# Reading an antibody interface on a DUF3906 protein

The target is a DUF3906 domain-containing protein from Caldalkalibacillus, possibly just one domain of it.

Target sequence: MKMSADFYLYRLELTVNGQPVEVVVAARSHEQAFAIAEVEVEKSCLQLPQIEEMAIVEKKRIGRGSGFVVTGRL

Starting antibody Fv: VH: EVQLLESGPELVRLGASVKVSCKASGYKYSFYISYWVKQSHGKSLEWIGYIEADGTDTSYNQKFKGKATLTVDKSSSTAFMHLNSLTSEDSAVYYCARSDATPDFFSSMEYWGQGTSVTVSS VL: DIVMTQAAPSVPVTPGESVSISCRSSKSLLGSHGNTYLYWFLQRPGQSPQLLIYRASNRASGVPDRFSGSGSGTAFTLRISKVEAEDVGVYYCMQSLETPYTFGGGTKLDVK

The site pairs a helix, including target H30, E31 and F34, with a strand running from M54 through R61. Numbering is sequential along each chain, and antibody residues are marked heavy or light. All structures and effects here are computed predictions, not measurements. Each trial is compared with the baseline, the best design so far.

## Trial 1: heavy F31D, heavy F106R, light L97F

What happens when two phenylalanines become charged and a leucine becomes aromatic?

Prediction: Binding is greatly reduced. In the baseline, heavy F31 rests on target I56, V57 and K59, and heavy F106 on H30, E31 and F34, while light L97 has no steady contact. The variant cannot be placed reliably, perhaps because charges cover these partly greasy patches poorly.

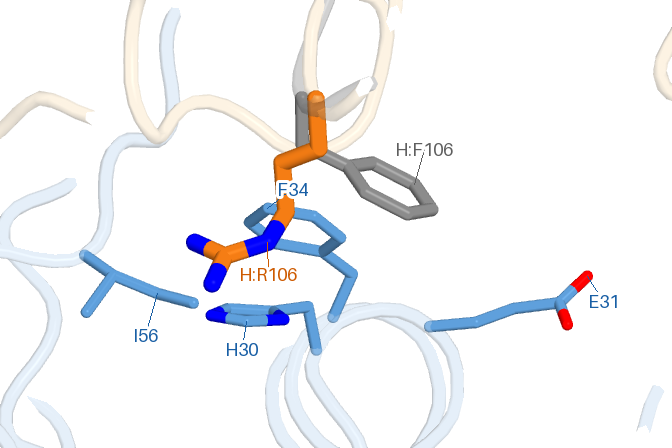
Heavy F106R, overlaid on the earlier pose, is shown with the old side chain gray, the new orange, and target H30, E31, F34 and I56 blue. In every panel, a dashed line is a polar contact in that particular model; the text goes by what most predictions agree on, which may be fewer bonds.

## Trial 2: heavy A101W, heavy T102Y, light H33N

How do larger rings in CDR-H3 fare alongside asparagine in CDR-L1?

Prediction: The mutations are expected to reduce affinity sharply. Heavy A101 normally hydrogen-bonds backbone to backbone with target I56, heavy T102 touches A55, and light H33 meets E31 and A35. No dependable pose emerges; the rings may crowd the strand.

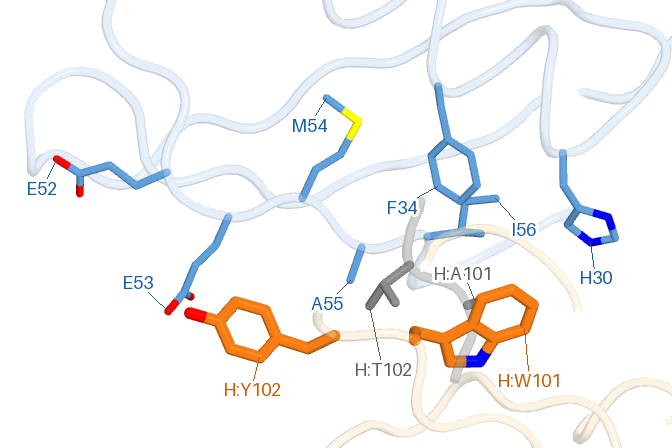
Heavy T102Y and A101W are overlaid on the earlier pose near target M54, A55 and I56.

## Trial 3: heavy Y29D, heavy F31H, heavy F106K

Can polar residues stand in for three aromatics?

Prediction: This variant comes out far behind. Heavy Y29 only grazes target A55, so losing the phenylalanines' packing on strand and helix seems the likelier cause, though the pose is too uncertain to tell.

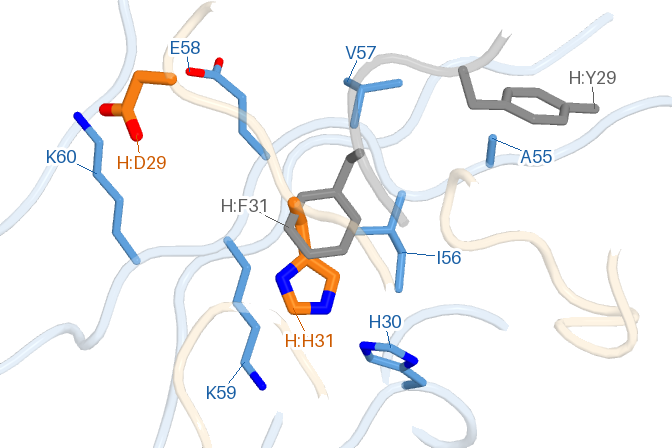
Heavy F31H and Y29D appear with target A55, I56, V57 and K59.

## Trial 4: heavy P103R, heavy S108G

What do arginine and glycine bring to CDR-H3?

Prediction: Binding is reduced. Heavy R103 keeps proline's contacts with target F34 and M54, adds a salt bridge to E38, and bonds to M54's backbone. Heavy position 108 has no steady contact either way. However, heavy T56 and D57 lose polar links to target K59, Y8 and R61, possibly outweighing the gains.

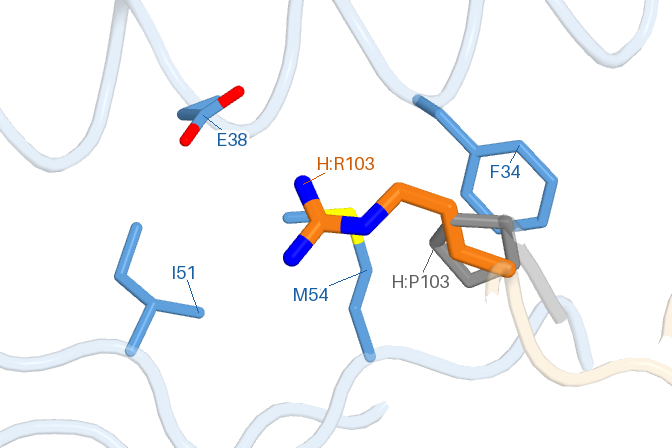
Heavy P103R is shown with target F34, E38 and M54.

## Trial 5: heavy F31L, heavy E52T, heavy F106Y

What follows from changing each heavy CDR once?

Prediction: The set is predicted to diminish binding. Heavy L31 and Y106 still lie against strand and helix. Heavy T52, short and neutral, gives up glutamate's salt bridge to target K59 and hydrogen bond to H30, a plausible source of the decline.

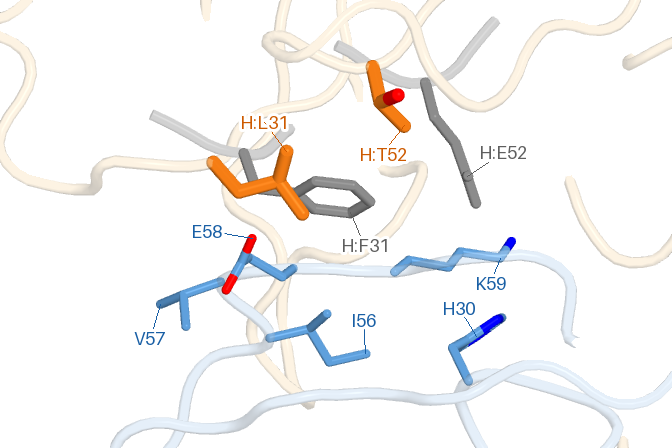
Heavy F31L and E52T appear with target H30, I56, V57 and K59.

## Trial 6: heavy A101E, heavy F106H, light Y37V

How does a more polar CDR-H3 combine with a smaller CDR-L1 residue?

Prediction: Binding falls steeply, and no trustworthy pose is found. Valine cannot reproduce light Y37's hydrogen bond to target E31. Heavy E101 may also put charge beside hydrophobic target I56, while heavy H106 offers the helix a smaller, more polar ring.

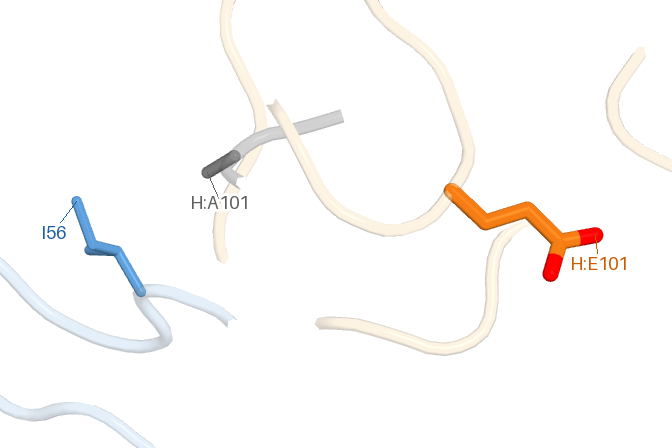
Heavy A101E is overlaid on the earlier pose beside target I56.

## Trial 7: light H33Y, light Y37F

What does exchanging rings in CDR-L1 do?

Prediction: The pair is expected to enhance affinity. Light Y33 keeps histidine's contacts with target E31 and A35 and also reaches Q32. Light F37 still leans on E31 without its hydroxyl, and light N35 now hydrogen-bonds to that glutamate. Broader helix coverage may explain the gain. Both mutations enter the baseline.

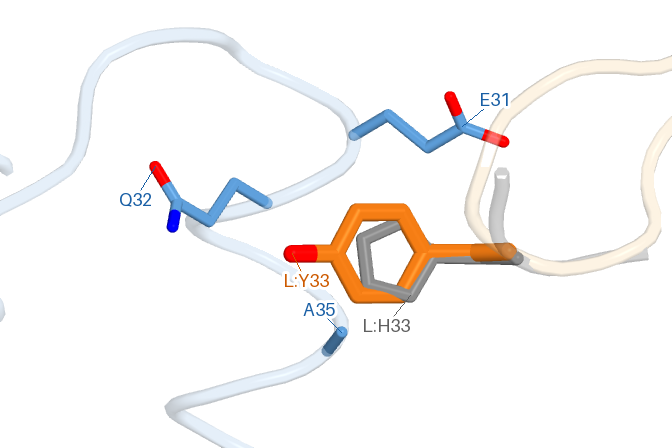
Light H33Y is shown with target E31, Q32 and A35.

## Trial 8: heavy T102K, light N35G, light F37V

What if CDR-H3 gains a lysine while CDR-L1 is trimmed?

Prediction: Binding is reduced. Heavy K102 touches target A55 as threonine did, but light G35 and V37 both lose hold of E31, suggesting that these shorter residues leave the helix undersupported.

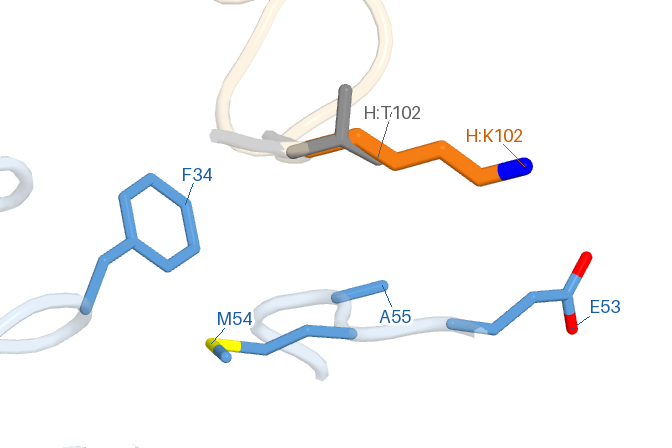
Heavy T102K appears with target E53, M54 and A55.

## Trial 9: heavy P103K, light N35W

How do lysine and tryptophan fare together?

Prediction: They come out behind. Heavy K103 reaches target E38 and M54 as arginine did, and light W35 trades a hydrogen bond to E31 for packing on E31 and F34. Heavy D57 loses its salt bridge to target K59, and heavy T102 leaves A55, which may offset those additions.

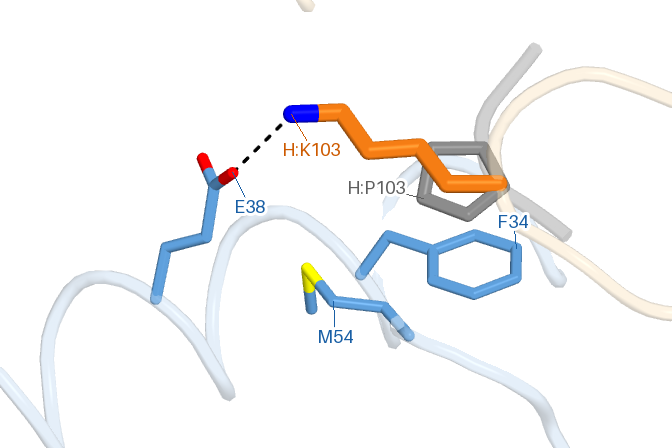
Heavy P103K is shown with target F34, E38 and M54.

## Trial 10: heavy P103G, light F37H

Can glycine and histidine replace proline and phenylalanine?

Prediction: Binding is strongly diminished, with no reliable pose. Glycine lacks a side chain to lay on target F34 and M54 and may loosen the loop. Light H37 could also cover target E31 less well.

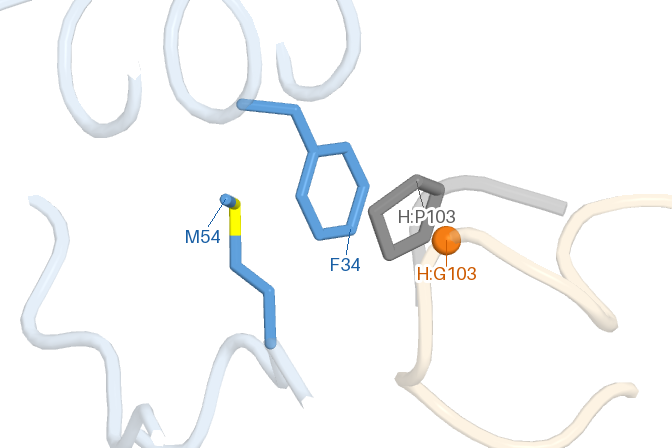
Heavy P103G appears with target F34 and M54.

## Trial 11: heavy A53S, heavy P103R

What does arginine do when paired with serine in CDR-H2?

Prediction: Binding is essentially unchanged, so the baseline stays. Heavy position 53 makes no steady contact before or after. Heavy R103 again adds the target E38 salt bridge and M54 backbone bond, showing that new contacts need not bring a predicted gain.

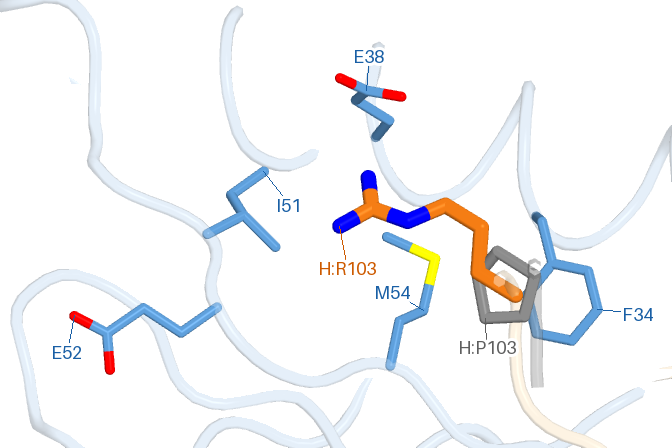
Heavy P103R is shown with target F34, E38, I51 and M54.

## Trial 12: heavy F31D, heavy T56S, heavy F106N

How do smaller polar residues perform across the heavy CDRs?

Prediction: They are expected to reduce affinity greatly, and the pose is unresolved. Both phenylalanine rings disappear, along with the methyl of heavy T56, a residue that lies against target Y8 and K59. Lost nonpolar surface is a reasonable suspect.

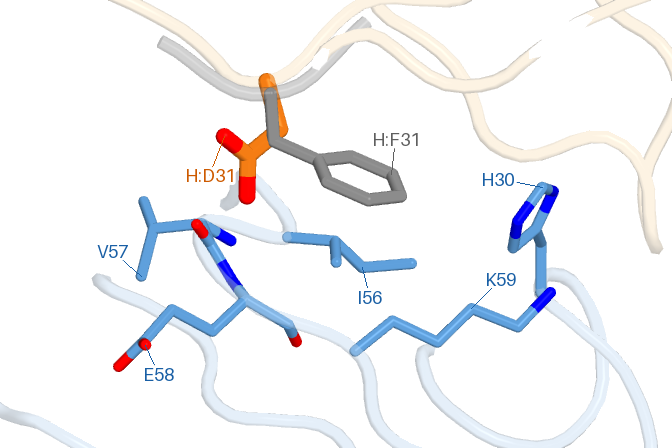
Heavy F31D is overlaid on the earlier pose near target I56, V57 and K59.

## Trial 13: heavy F106K, light Y33F

What happens when lysine arrives and a tyrosine sheds its hydroxyl?

Prediction: The variant falls far behind, without a credible pose. Both original residues cover the target helix around E31. Replacing heavy F106's ring with a flexible charge is the more drastic change, but the light mutation may contribute.

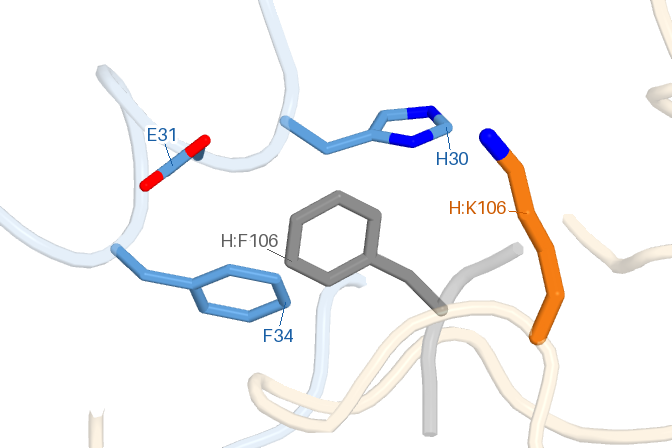
Heavy F106K appears with target H30, E31 and F34.

## Trial 14: heavy D57I, light F37N

What if an acid turns hydrophobic and an aromatic turns polar?

Prediction: Binding is sharply reduced. Heavy I57 touches target Y8 and S29 but forfeits aspartate's salt bridges to K59 and R61. Light N37 loses target E31. The pose shifts, suggesting that one or both original residues help orient the antibody.

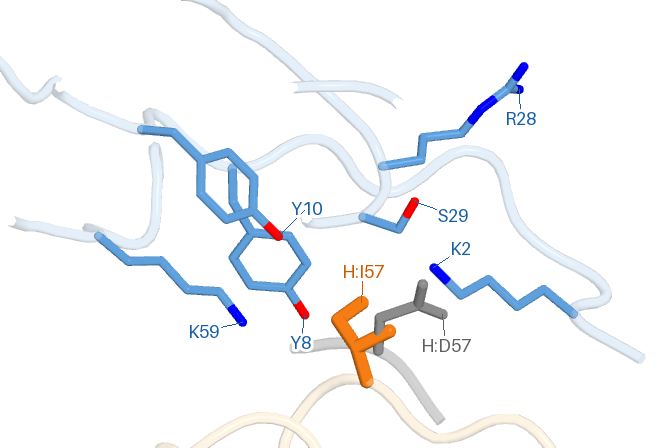
Heavy D57I is shown near target Y8, S29 and K59, with the old binder overlaid on the new pose.

## Trial 15: heavy P103R, heavy F106Y, light T99D

How do arginine and tyrosine in CDR-H3 combine with an acid in CDR-L3?

Prediction: The combination is predicted to boost binding. Heavy R103 again engages target E38 and M54, while heavy Y106 keeps H30 and F34 but leaves E31. Unlike the threonine it replaces, light D99 settles against target M1 and K2, hydrogen-bonding to M1's backbone. Light S96 and F37 also reach M1. This added foothold may drive the gain, though no trial isolates it. All three mutations join the baseline.

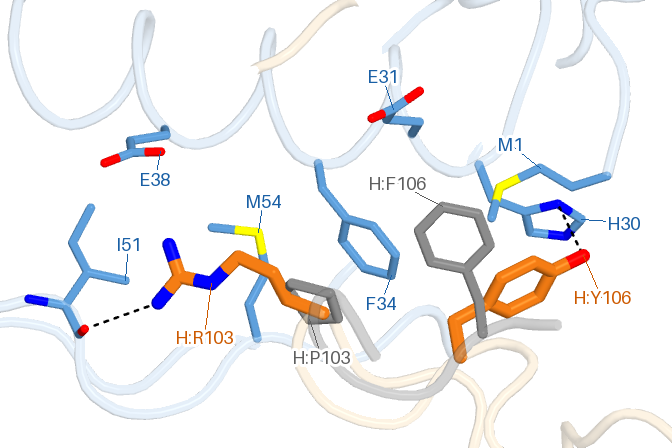
Heavy F106Y and P103R appear with target H30, F34, E38 and M54.

## Trial 16: heavy S30K, heavy A101V, light D99E

What comes of enlarging three side chains?

Prediction: Binding is reduced. Heavy position 30 remains without steady contact, and heavy V101 keeps its backbone bond while adding packing on target H30 and I56. Light E99 gains a salt bridge to target K2 but loses the M1 hydrogen bond. These contacts do not clearly explain the decline.

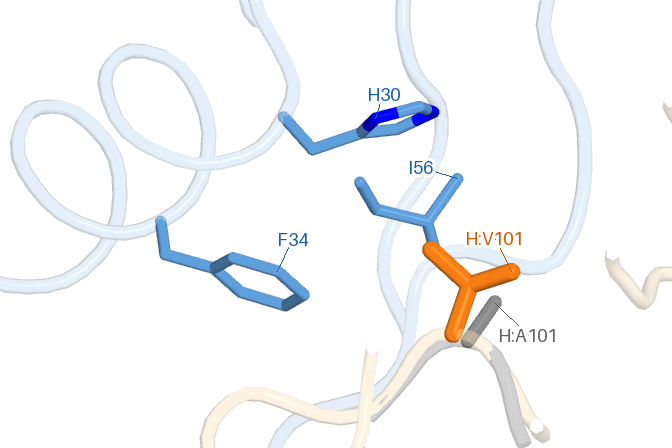
Heavy A101V is shown with target H30, F34 and I56.

## What this target wants

The best design, from trial 15, carries heavy P103R and F106Y with light H33Y, Y37F and T99D. It comes out far ahead of the start in the prediction, with moderate confidence in its interface.

Final sequence: VH: EVQLLESGPELVRLGASVKVSCKASGYKYSFYISYWVKQSHGKSLEWIGYIEADGTDTSYNQKFKGKATLTVDKSSSTAFMHLNSLTSEDSAVYYCARSDATRDFYSSMEYWGQGTSVTVSS VL: DIVMTQAAPSVPVTPGESVSISCRSSKSLLGSYGNTFLYWFLQRPGQSPQLLIYRASNRASGVPDRFSGSGSGTAFTLRISKVEAEDVGVYYCMQSLEDPYTFGGGTKLDVK

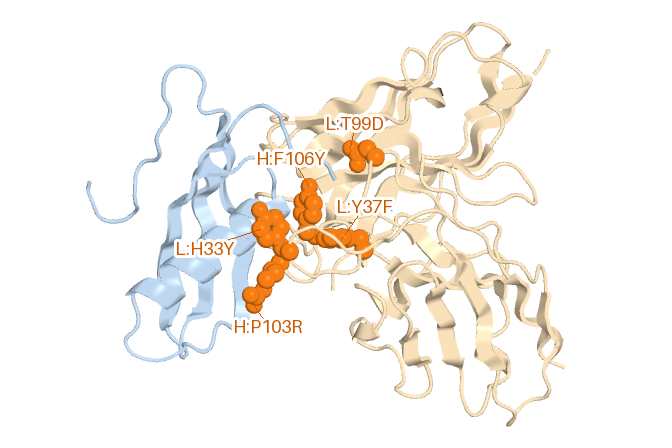
The final complex shows the target in pale blue, the binder in pale orange, and side chains differing from the start as orange spheres.

Along the target strand, the predictions favor phenylalanine at heavy 31 over I56 and V57, acids at heavy 52 and 57 facing K59, and compact residues at heavy 101 and 102. On the helix, they favor phenylalanine or tyrosine at heavy 106, tyrosine at light 33 and phenylalanine at light 37. Arginine at heavy 103 complements target E38, though it comes out ahead only in the combination that includes light D99 beside target M1 and K2.

The predictions argue against charged or smaller polar replacements at heavy 31 and 106, shrinking light 37, and removing the acids facing target K59. Because every trial combines mutations, these preferences remain inferences about individual positions.